Design review of a minibinder against a Harpellales flavodoxin-like protein

The site on this flavodoxin-like domain-containing protein from Harpellales posed a problem of mixed chemistry. A short helix placed greasy side chains between a glutamate and a lysine, while nearby loops presented tyrosines, an arginine, a histidine and exposed backbone. A binder had to cover the nonpolar surface while finding partners for the polar groups around it.

Target sequence: MTKPTVIVAYYSTYGHIKQLAHKVVEGLNSAGNVNVKLYQIKETLSNEVLAKMHAPPQDTSVPFLTPEILGEADAFLLGMPTRYGSMPAQVKAFWDSTGGLWHDGKLVGKMGGMFFSTASQSGGQETTALVSLTNFVHHGIIYVPLGFTHNNLFDLTEVIGGSAYGAGTVAAGDGSRQPSAKELEVAVHQGKSFAAIVAKYHN

Starting binder, 84 residues: GDIELTEEEREELLEKMREYHGEEFDRELSAVADSDSGSGYLYAYDMVEEFAFYHYGEDISDERFNAILLVFFDAAEELAEERS

Predicted complex (target, then binder):
């Protein structure tokens, strides 16, 4: 029996989403029931611009996602920071490049989910998911929510990112807050939960 | 490859960005010059992108868009140095 392939793909300017992505990969691998591949969405900013923004240079150790790669996978989890309650230009550009996949129906019936970062609480971890769902719908992708399936999502004792739409982190306005232990636990849980659903669907 | 701009071309782009955004341009230039926050740089990115799409179209090349961003960020660095 061939295990389904799950892609984790992310775009990250200051590294918060990259940290979540690695924890999602950890969760996806935990039961050994899916094959996991990690990709990044192509950065459109030059390393010189990134340096001016005090952002890390492009990570050369993680391969770039292409439409062809996405079309070969059974499922994916897409991580992104939010930009005014919506997706960053780099993620939008990736979706814009999927016209051939749309034409050929290559994503119909594949499973997809999302995870996020914002500067502040209520800064768009739900609205970005809602806006991004238009791409899923137009491609015929089966959306897999996180749901309220981890106790940390109910925590009122500290700042906690994430929602029923996916794992998340709150990075503060200056990006100085790193993902908390509780936020990372939800990311691991999302990976584990997603793998279980994907494996069941492909059984 | 990167696009290389002359000083005249850089000054023209700054003038056009200021014309397009009005007082917002000067506020954001100052904010970036004074800022060490990630959100300040991302807002400036959005402001420059809006101008770039208006002036060059949404099919603007990455190379040209990065050049325009550098024009803005270099101007902010110059302002920061003047204030130090």
């Amino acid at each position: 029996m061939t295990k389904p392939t799950v892609i984790v793909a992310y775009y990250s300017t200051y590294g918060h989403i990259k940290q979540l992505a690695h924890k999602v990969v950890e969760g996806l691998n935990s039961a050994g029931n899916v094959n996991v591949k990690l990709y990044q969405i192509k950065e459109t900013l030059s390393n010189e611009v990134l340096a001016k923004m005090h952002a890390p240079p492009q990570d050369t150790s993680v391969p770039f996602l292409t439409p062809e790669i996405l079309g070969e996978a059974d499922a994916f989890l897409l991580g992104m920071p939010t930009r005014y309650g919506s997706m960053p230009a780099q993620v939008k550009a990736f979706w814009d490049s999927t016209g051939g996949l749309w034409h050929d129906g290559k994503l119909v019936g594949k499973m997809g989910g999302m995870f996020f970062s914002t500067a502040s609480q209520s800064g768009g971890q739900e609205t970005t998911a809602l806006v991004s769902l238009t791409n899923f719908v137009h491609h015929g992708i089966i959306y897999v929510p996180l749901g309220f399936t981890h106790n940390n999502l109910f925590d009122l004792t500290e700042v906690i990112g994430g929602s029923a739409y996916g794992a998340g982190t709150v990075a503060a306005g200056d990006g100085s807050r790193q993902p908390s232990a509780k936020e990372l636990e939800v990311a691991v849980h999302q990976g584990k939960s997603f793998a279980a659903i994907v494996a069941k669907y492909h059984n | 490859g990167d696009i290389e701009l002359t000083e005249e071309e850089r000054e023209e782009l700054l003038e056009k960005m200021r014309e397009y955004h009005g007082e917002e341009f000067d506020r954001e230039l100052s904010a970036v010059a004074d800022s060490d926050s990630g959100s300040g740089y991302l807002y400036a990115y959005d402001m420059v992108e809006e101008f770039a799409f208006y002036h060059y179209g949404e099919d603007i090349s990455d190379e040209r868009f990065n050049a325009i961003l550098l024009v803005f960020f270099d101007a902010a660095e110059e302002l920061a140095e003047e204030r130090s």

Nothing was tested at the bench, so all structures and effects on binding are computed predictions. Each mutant was built on the best design so far, called the reference, and compared with it.

1. D46R reversed a charge in binder helix 3, where the aspartate formed a salt bridge with target R83 and lay against target Y84. Predicted binding was reduced. The arginine still touched Y84, but the salt bridge was gone, as was the contact of binder Y45 with R83. Facing one positive charge with another probably accounted for the loss.

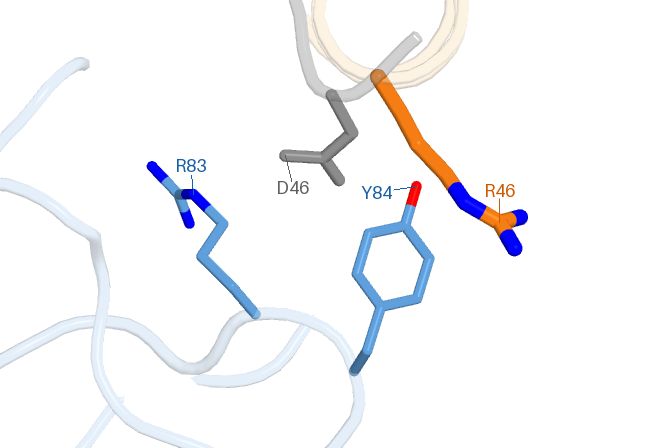
Binder D46R beside target R83 and Y84, with the old side chain in gray, the new one in orange and target residues in blue. These views use one predicted model apiece and draw its polar contacts as dashes; the text goes by what most predictions agree on, which may be fewer bonds.

2. Y41W enlarged a helix 3 tyrosine that rested on target M53 and H54 and hydrogen-bonded to the histidine. Predicted affinity decreased sharply, and the complex could not be modelled with confidence. Tryptophan is bulkier and lacks the hydroxyl, so it may have fitted neither the space nor the polar partner.

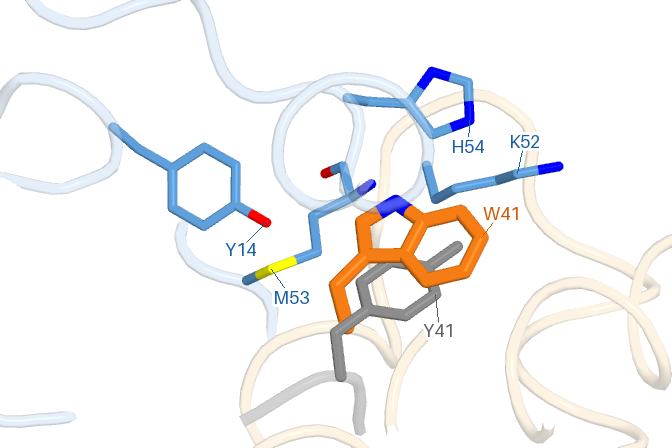
Binder Y41W with target Y14, K52, M53 and H54.

3. E77R replaced a helix 4 glutamate that lay along target K52 and paired with its charge. The mutation was predicted to be very harmful. No reliable binding geometry emerged, plausibly because attraction to the lysine had become repulsion.

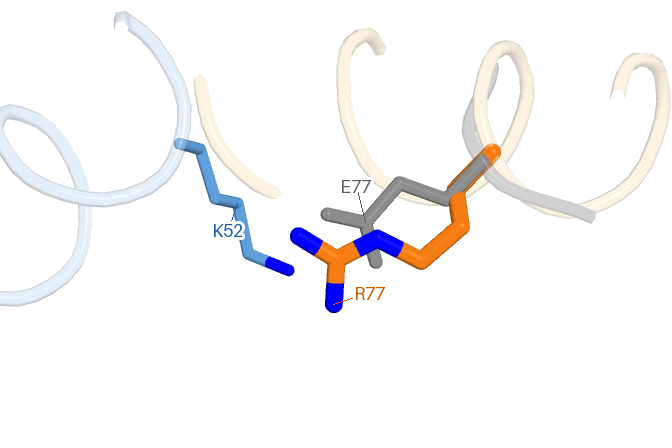
Binder E77R near target K52.

4. L42P+N66Y altered both contacting helices. Binder L42 sat against target Y14 and R83, with a backbone hydrogen bond to R83, while binder N66 bonded to the backbone of target T44 and S46 and touched L45, S46 and V49. The pair was predicted to impair binding severely, and the binder's placement became uncertain. Proline could have distorted helix 3, and tyrosine could have crowded the asparagine's niche, but their effects were not separated.

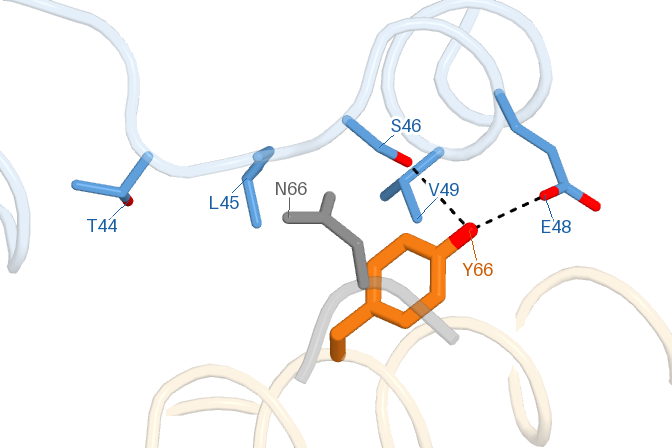
Binder N66Y among target T44, L45, S46, E48 and V49.

5. Y43L removed a helix 3 aromatic ring that touched target Y84. Predicted binding was essentially unchanged, and the starting design remained the reference. Leucine made no persistent contact with the target, suggesting that the ring had contributed little.

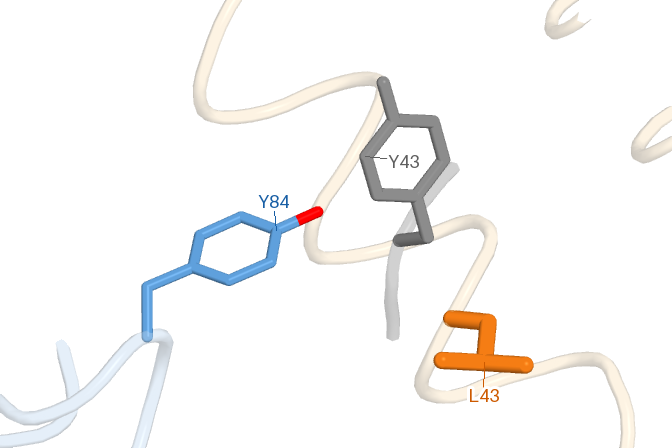
Binder Y43L next to target Y84.

6. G38P replaced a glycine at the start of helix 3 whose backbone hydrogen-bonded to that of target D174. Predicted affinity increased, and this mutant became the reference. The proline gave up that bond but packed against target Y14 and D174, and binder D36 gained a hydrogen bond to target H54, although some packing on target R83 and K52 was lost. Proline is well suited to the first turn of a helix, where it may have stiffened the backbone while adding nonpolar contact.

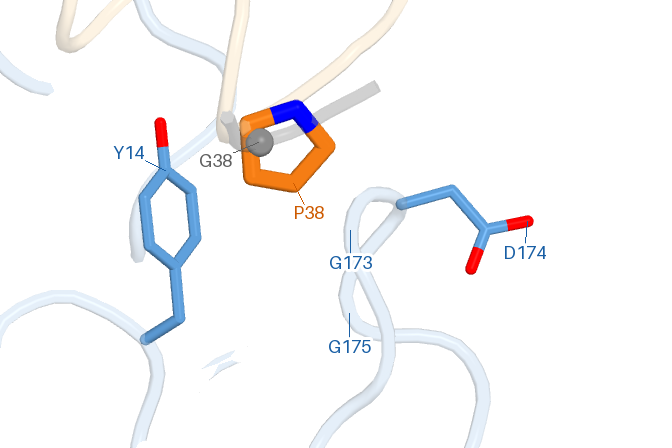
Binder G38P with target Y14, G173, D174 and G175.

7. D62Q lengthened and neutralized a helix 4 aspartate that only grazed target T44. It was predicted to diminish binding. The glutamine packed on T44 and hydrogen-bonded to its backbone, so the contacts did not explain the decline.

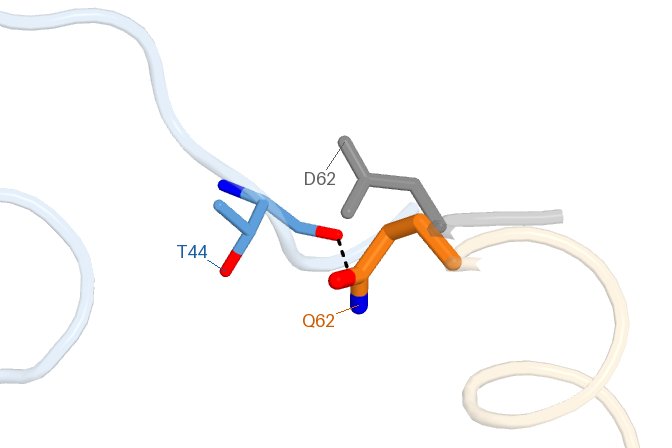
Binder D62Q beside target T44.

8. Y43D put a small acid in place of the tyrosine, which in this reference merely brushed target Y84. Predicted binding was improved, and the mutation was carried forward alongside G38P. The aspartate hydrogen-bonded to Y84, while binder D46 lost its own bond to that residue, and binder L70 and E77 regained their packing on target K52. Since leucine had made no difference earlier, the gain probably came from placing an acid near Y84 and the positive target R83, rather than simply from removing the ring.

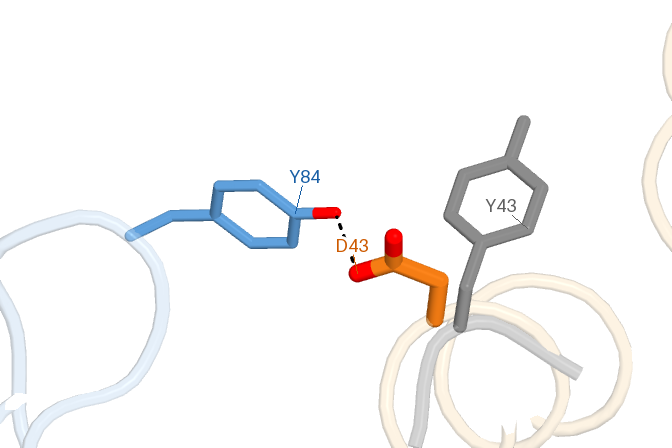
Binder Y43D next to target Y84.

9. F73E introduced a charge where a helix 4 phenylalanine lay on target K52 and M53. Predicted binding was greatly reduced, with no dependable model of the complex. Despite the nearby lysine, this position apparently needed a nonpolar face to cover the methionine and the lysine's hydrocarbon stem.

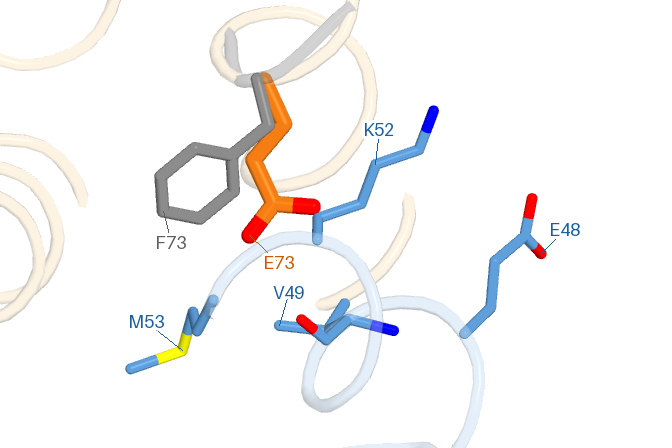
Binder F73E, overlaid on the earlier design's pose, with target E48, V49, K52 and M53.

10. H21A+F65L shrank side chains in helices 1 and 4, neither of which made steady contact with the target. The pair was predicted to boost binding, and both mutations joined the reference. The new residues also stayed off the target, but binder D43 gained a salt bridge with target R83 and binder Y45 a hydrogen bond to target Q90, while binder D46 lost its packing on target Y84. Repacking within the binder may have adjusted how helix 3 met the site, though neither mutation could be credited alone.

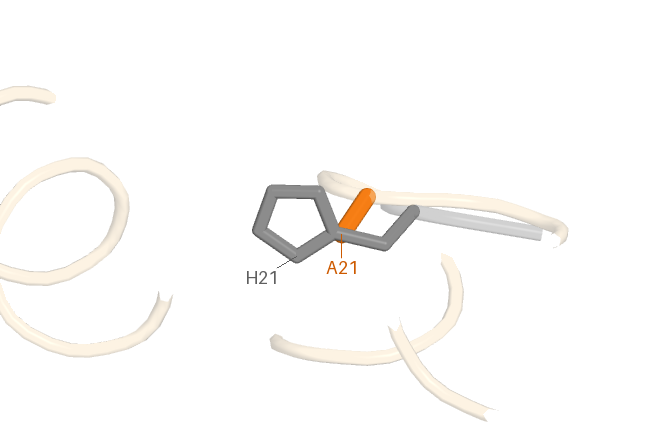
Binder H21A, with no target residue close enough to be drawn.

11. D36Q+H55K changed a loop aspartate that touched and hydrogen-bonded to target H54, together with a helix 3 histidine away from the interface. Predicted affinity held about level, and neither mutation was kept. The glutamine only skimmed H54, the lysine made no lasting contact, and the salt bridge from binder D43 to target R83 disappeared. Those polar contacts therefore seemed individually dispensable.

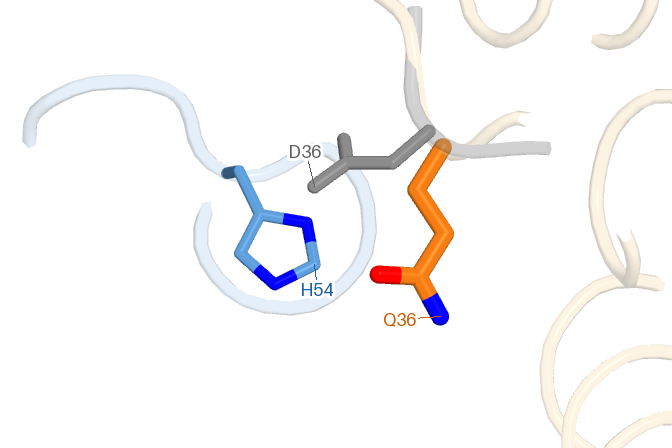
Binder D36Q near target H54.

12. E50D shortened a helix 3 acid that had no regular partner on the target. The mutation was predicted to be harmless but brought no gain. The aspartate likewise stayed clear of the target and preserved the charge, which probably explained the indifference.

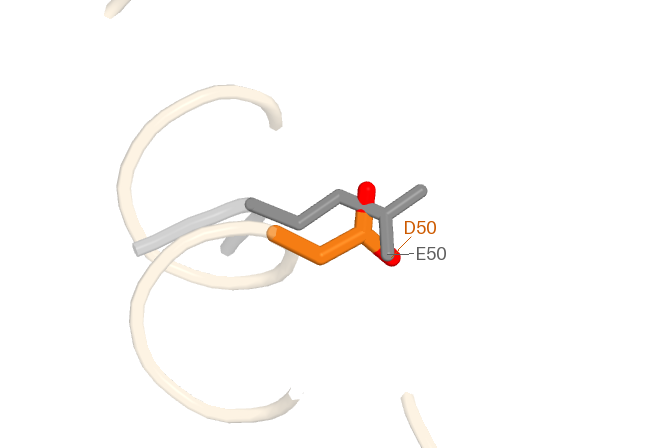
Binder E50D, with no target residue within drawing range.

13. H55K alone revisited the helix 3 histidine outside the interface. Predicted binding was again about the same. The lysine found no target partner, and this result suggested that it had not masked a sizeable effect of D36Q in mutant 11.

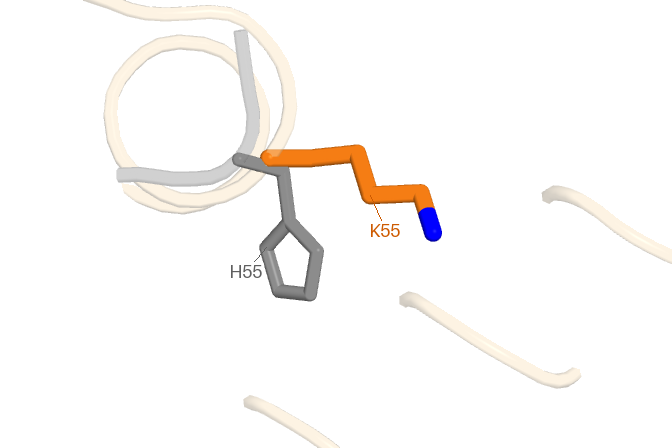
Binder H55K, with no target residue near enough to show.

14. S37E+E49L changed a loop serine in light contact with target G173 and D174, and a helix 3 glutamate that just reached target A89. Together they were predicted to impair binding. The new glutamate packed against D174, the leucine remained marginal at A89, and binder D36 and Y41 both lost their hydrogen bonds to target H54. Bringing two acids together may have shifted the binder's loop, but E49L could also have contributed.

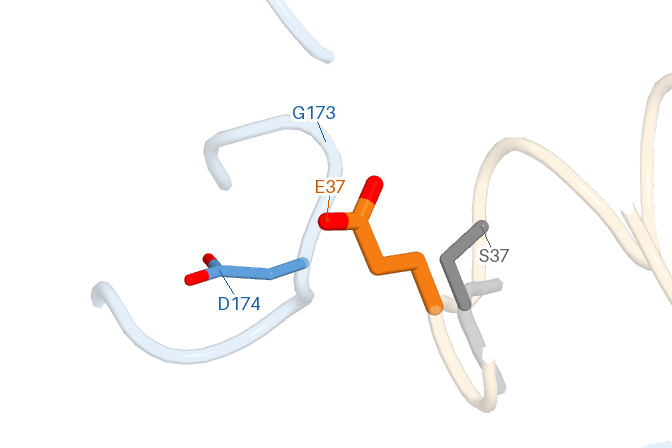
Binder S37E beside target G173 and D174.

15. K16E reversed the charge of a helix 1 lysine that did not engage the target. Predicted affinity showed no real change. The glutamate made no steady contact either, so this charge was probably too remote to matter.

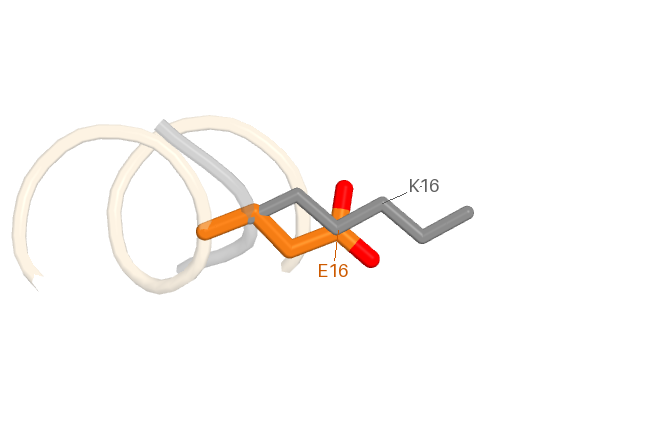
Binder K16E, with no target residue close enough to appear.

16. D2E+K16E combined that reversal with a longer acid near the binder's N-terminus, where D2 sat close to the like charge of target E48. The combination was predicted to leave binding about as it was, and was not adopted. Neither glutamate held a target contact, and binder L42 lost its packing on target R83. Any relief of repulsion was apparently small or offset.

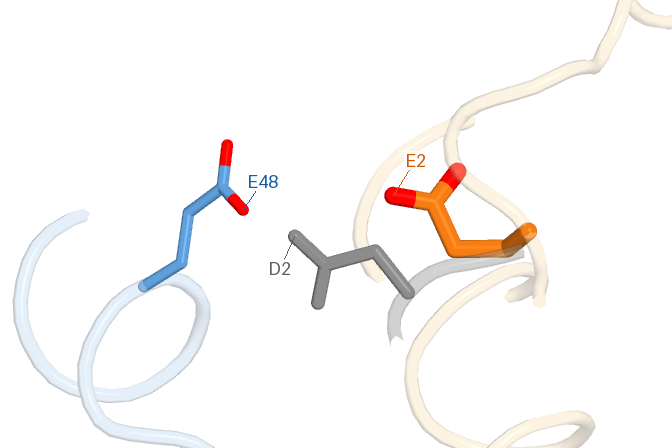
Binder D2E and target E48, with the old binder overlaid on the new pose.

17. Y41V+N66H replaced the binder tyrosine on target M53 and H54, and the binder asparagine that bonded to target T44 and S46 while nestling against L45 and V49. Predicted affinity fell steeply, and no trustworthy pose remained. Valine lacks the tyrosine's reach and hydroxyl, and histidine may not have reproduced the amide's hydrogen bonds. Either mutation, or both, could have been responsible.

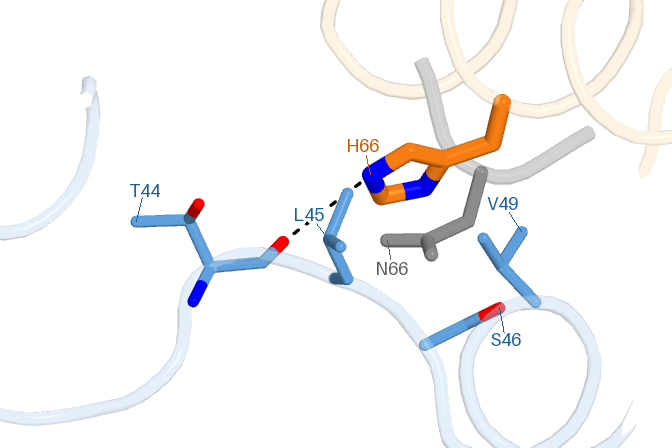
Binder N66H among target T44, L45, S46 and V49.

The best design was mutant 10, carrying H21A+G38P+Y43D+F65L. Its interface was modelled with confidence, and its predicted binding was greatly improved over the start.

Final binder: GDIELTEEEREELLEKMREYAGEEFDRELSAVADSDSPSGYLDAYDMVEEFAFYHYGEDISDERLNAILLVFFDAAEELAEERS

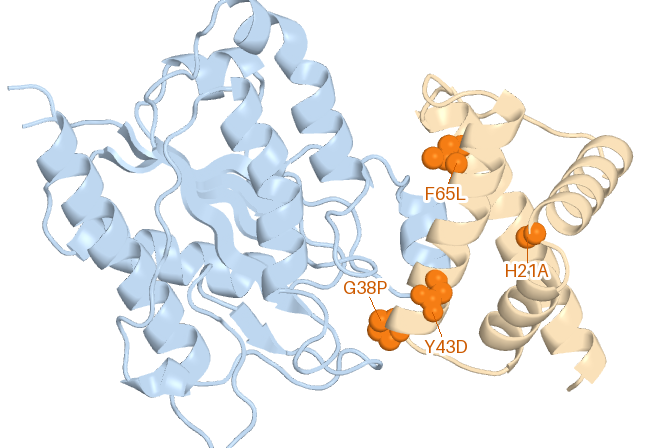
The whole final complex, with the target in pale blue, the binder in pale orange and side chains that differ from the start as orange spheres.

The predictions favored a nonpolar center bordered by matched charges. On binder helix 4, that meant aromatic F73 over target K52 and M53, with E77 pairing with the lysine. Binder L69, L70 and D74 completed this patch but were never varied. On helix 3, the predictions favored proline at 38 against target Y14 and the D174 loop, tyrosine at 41 against target M53 and H54, and aspartates at 43 and 46 by target R83 and Y84. Binder L42 and the small amide of N66 also appeared worth keeping, as did the A21 and L65 pair, although all were changed only in combination.

The changes to avoid were positive charges facing target R83 or K52, an acid in place of binder F73, tryptophan at 41, glutamine at 62 and the S37E+E49L pair. Binder positions 16, 50 and 55 tolerated the substitutions tried but offered no predicted gain.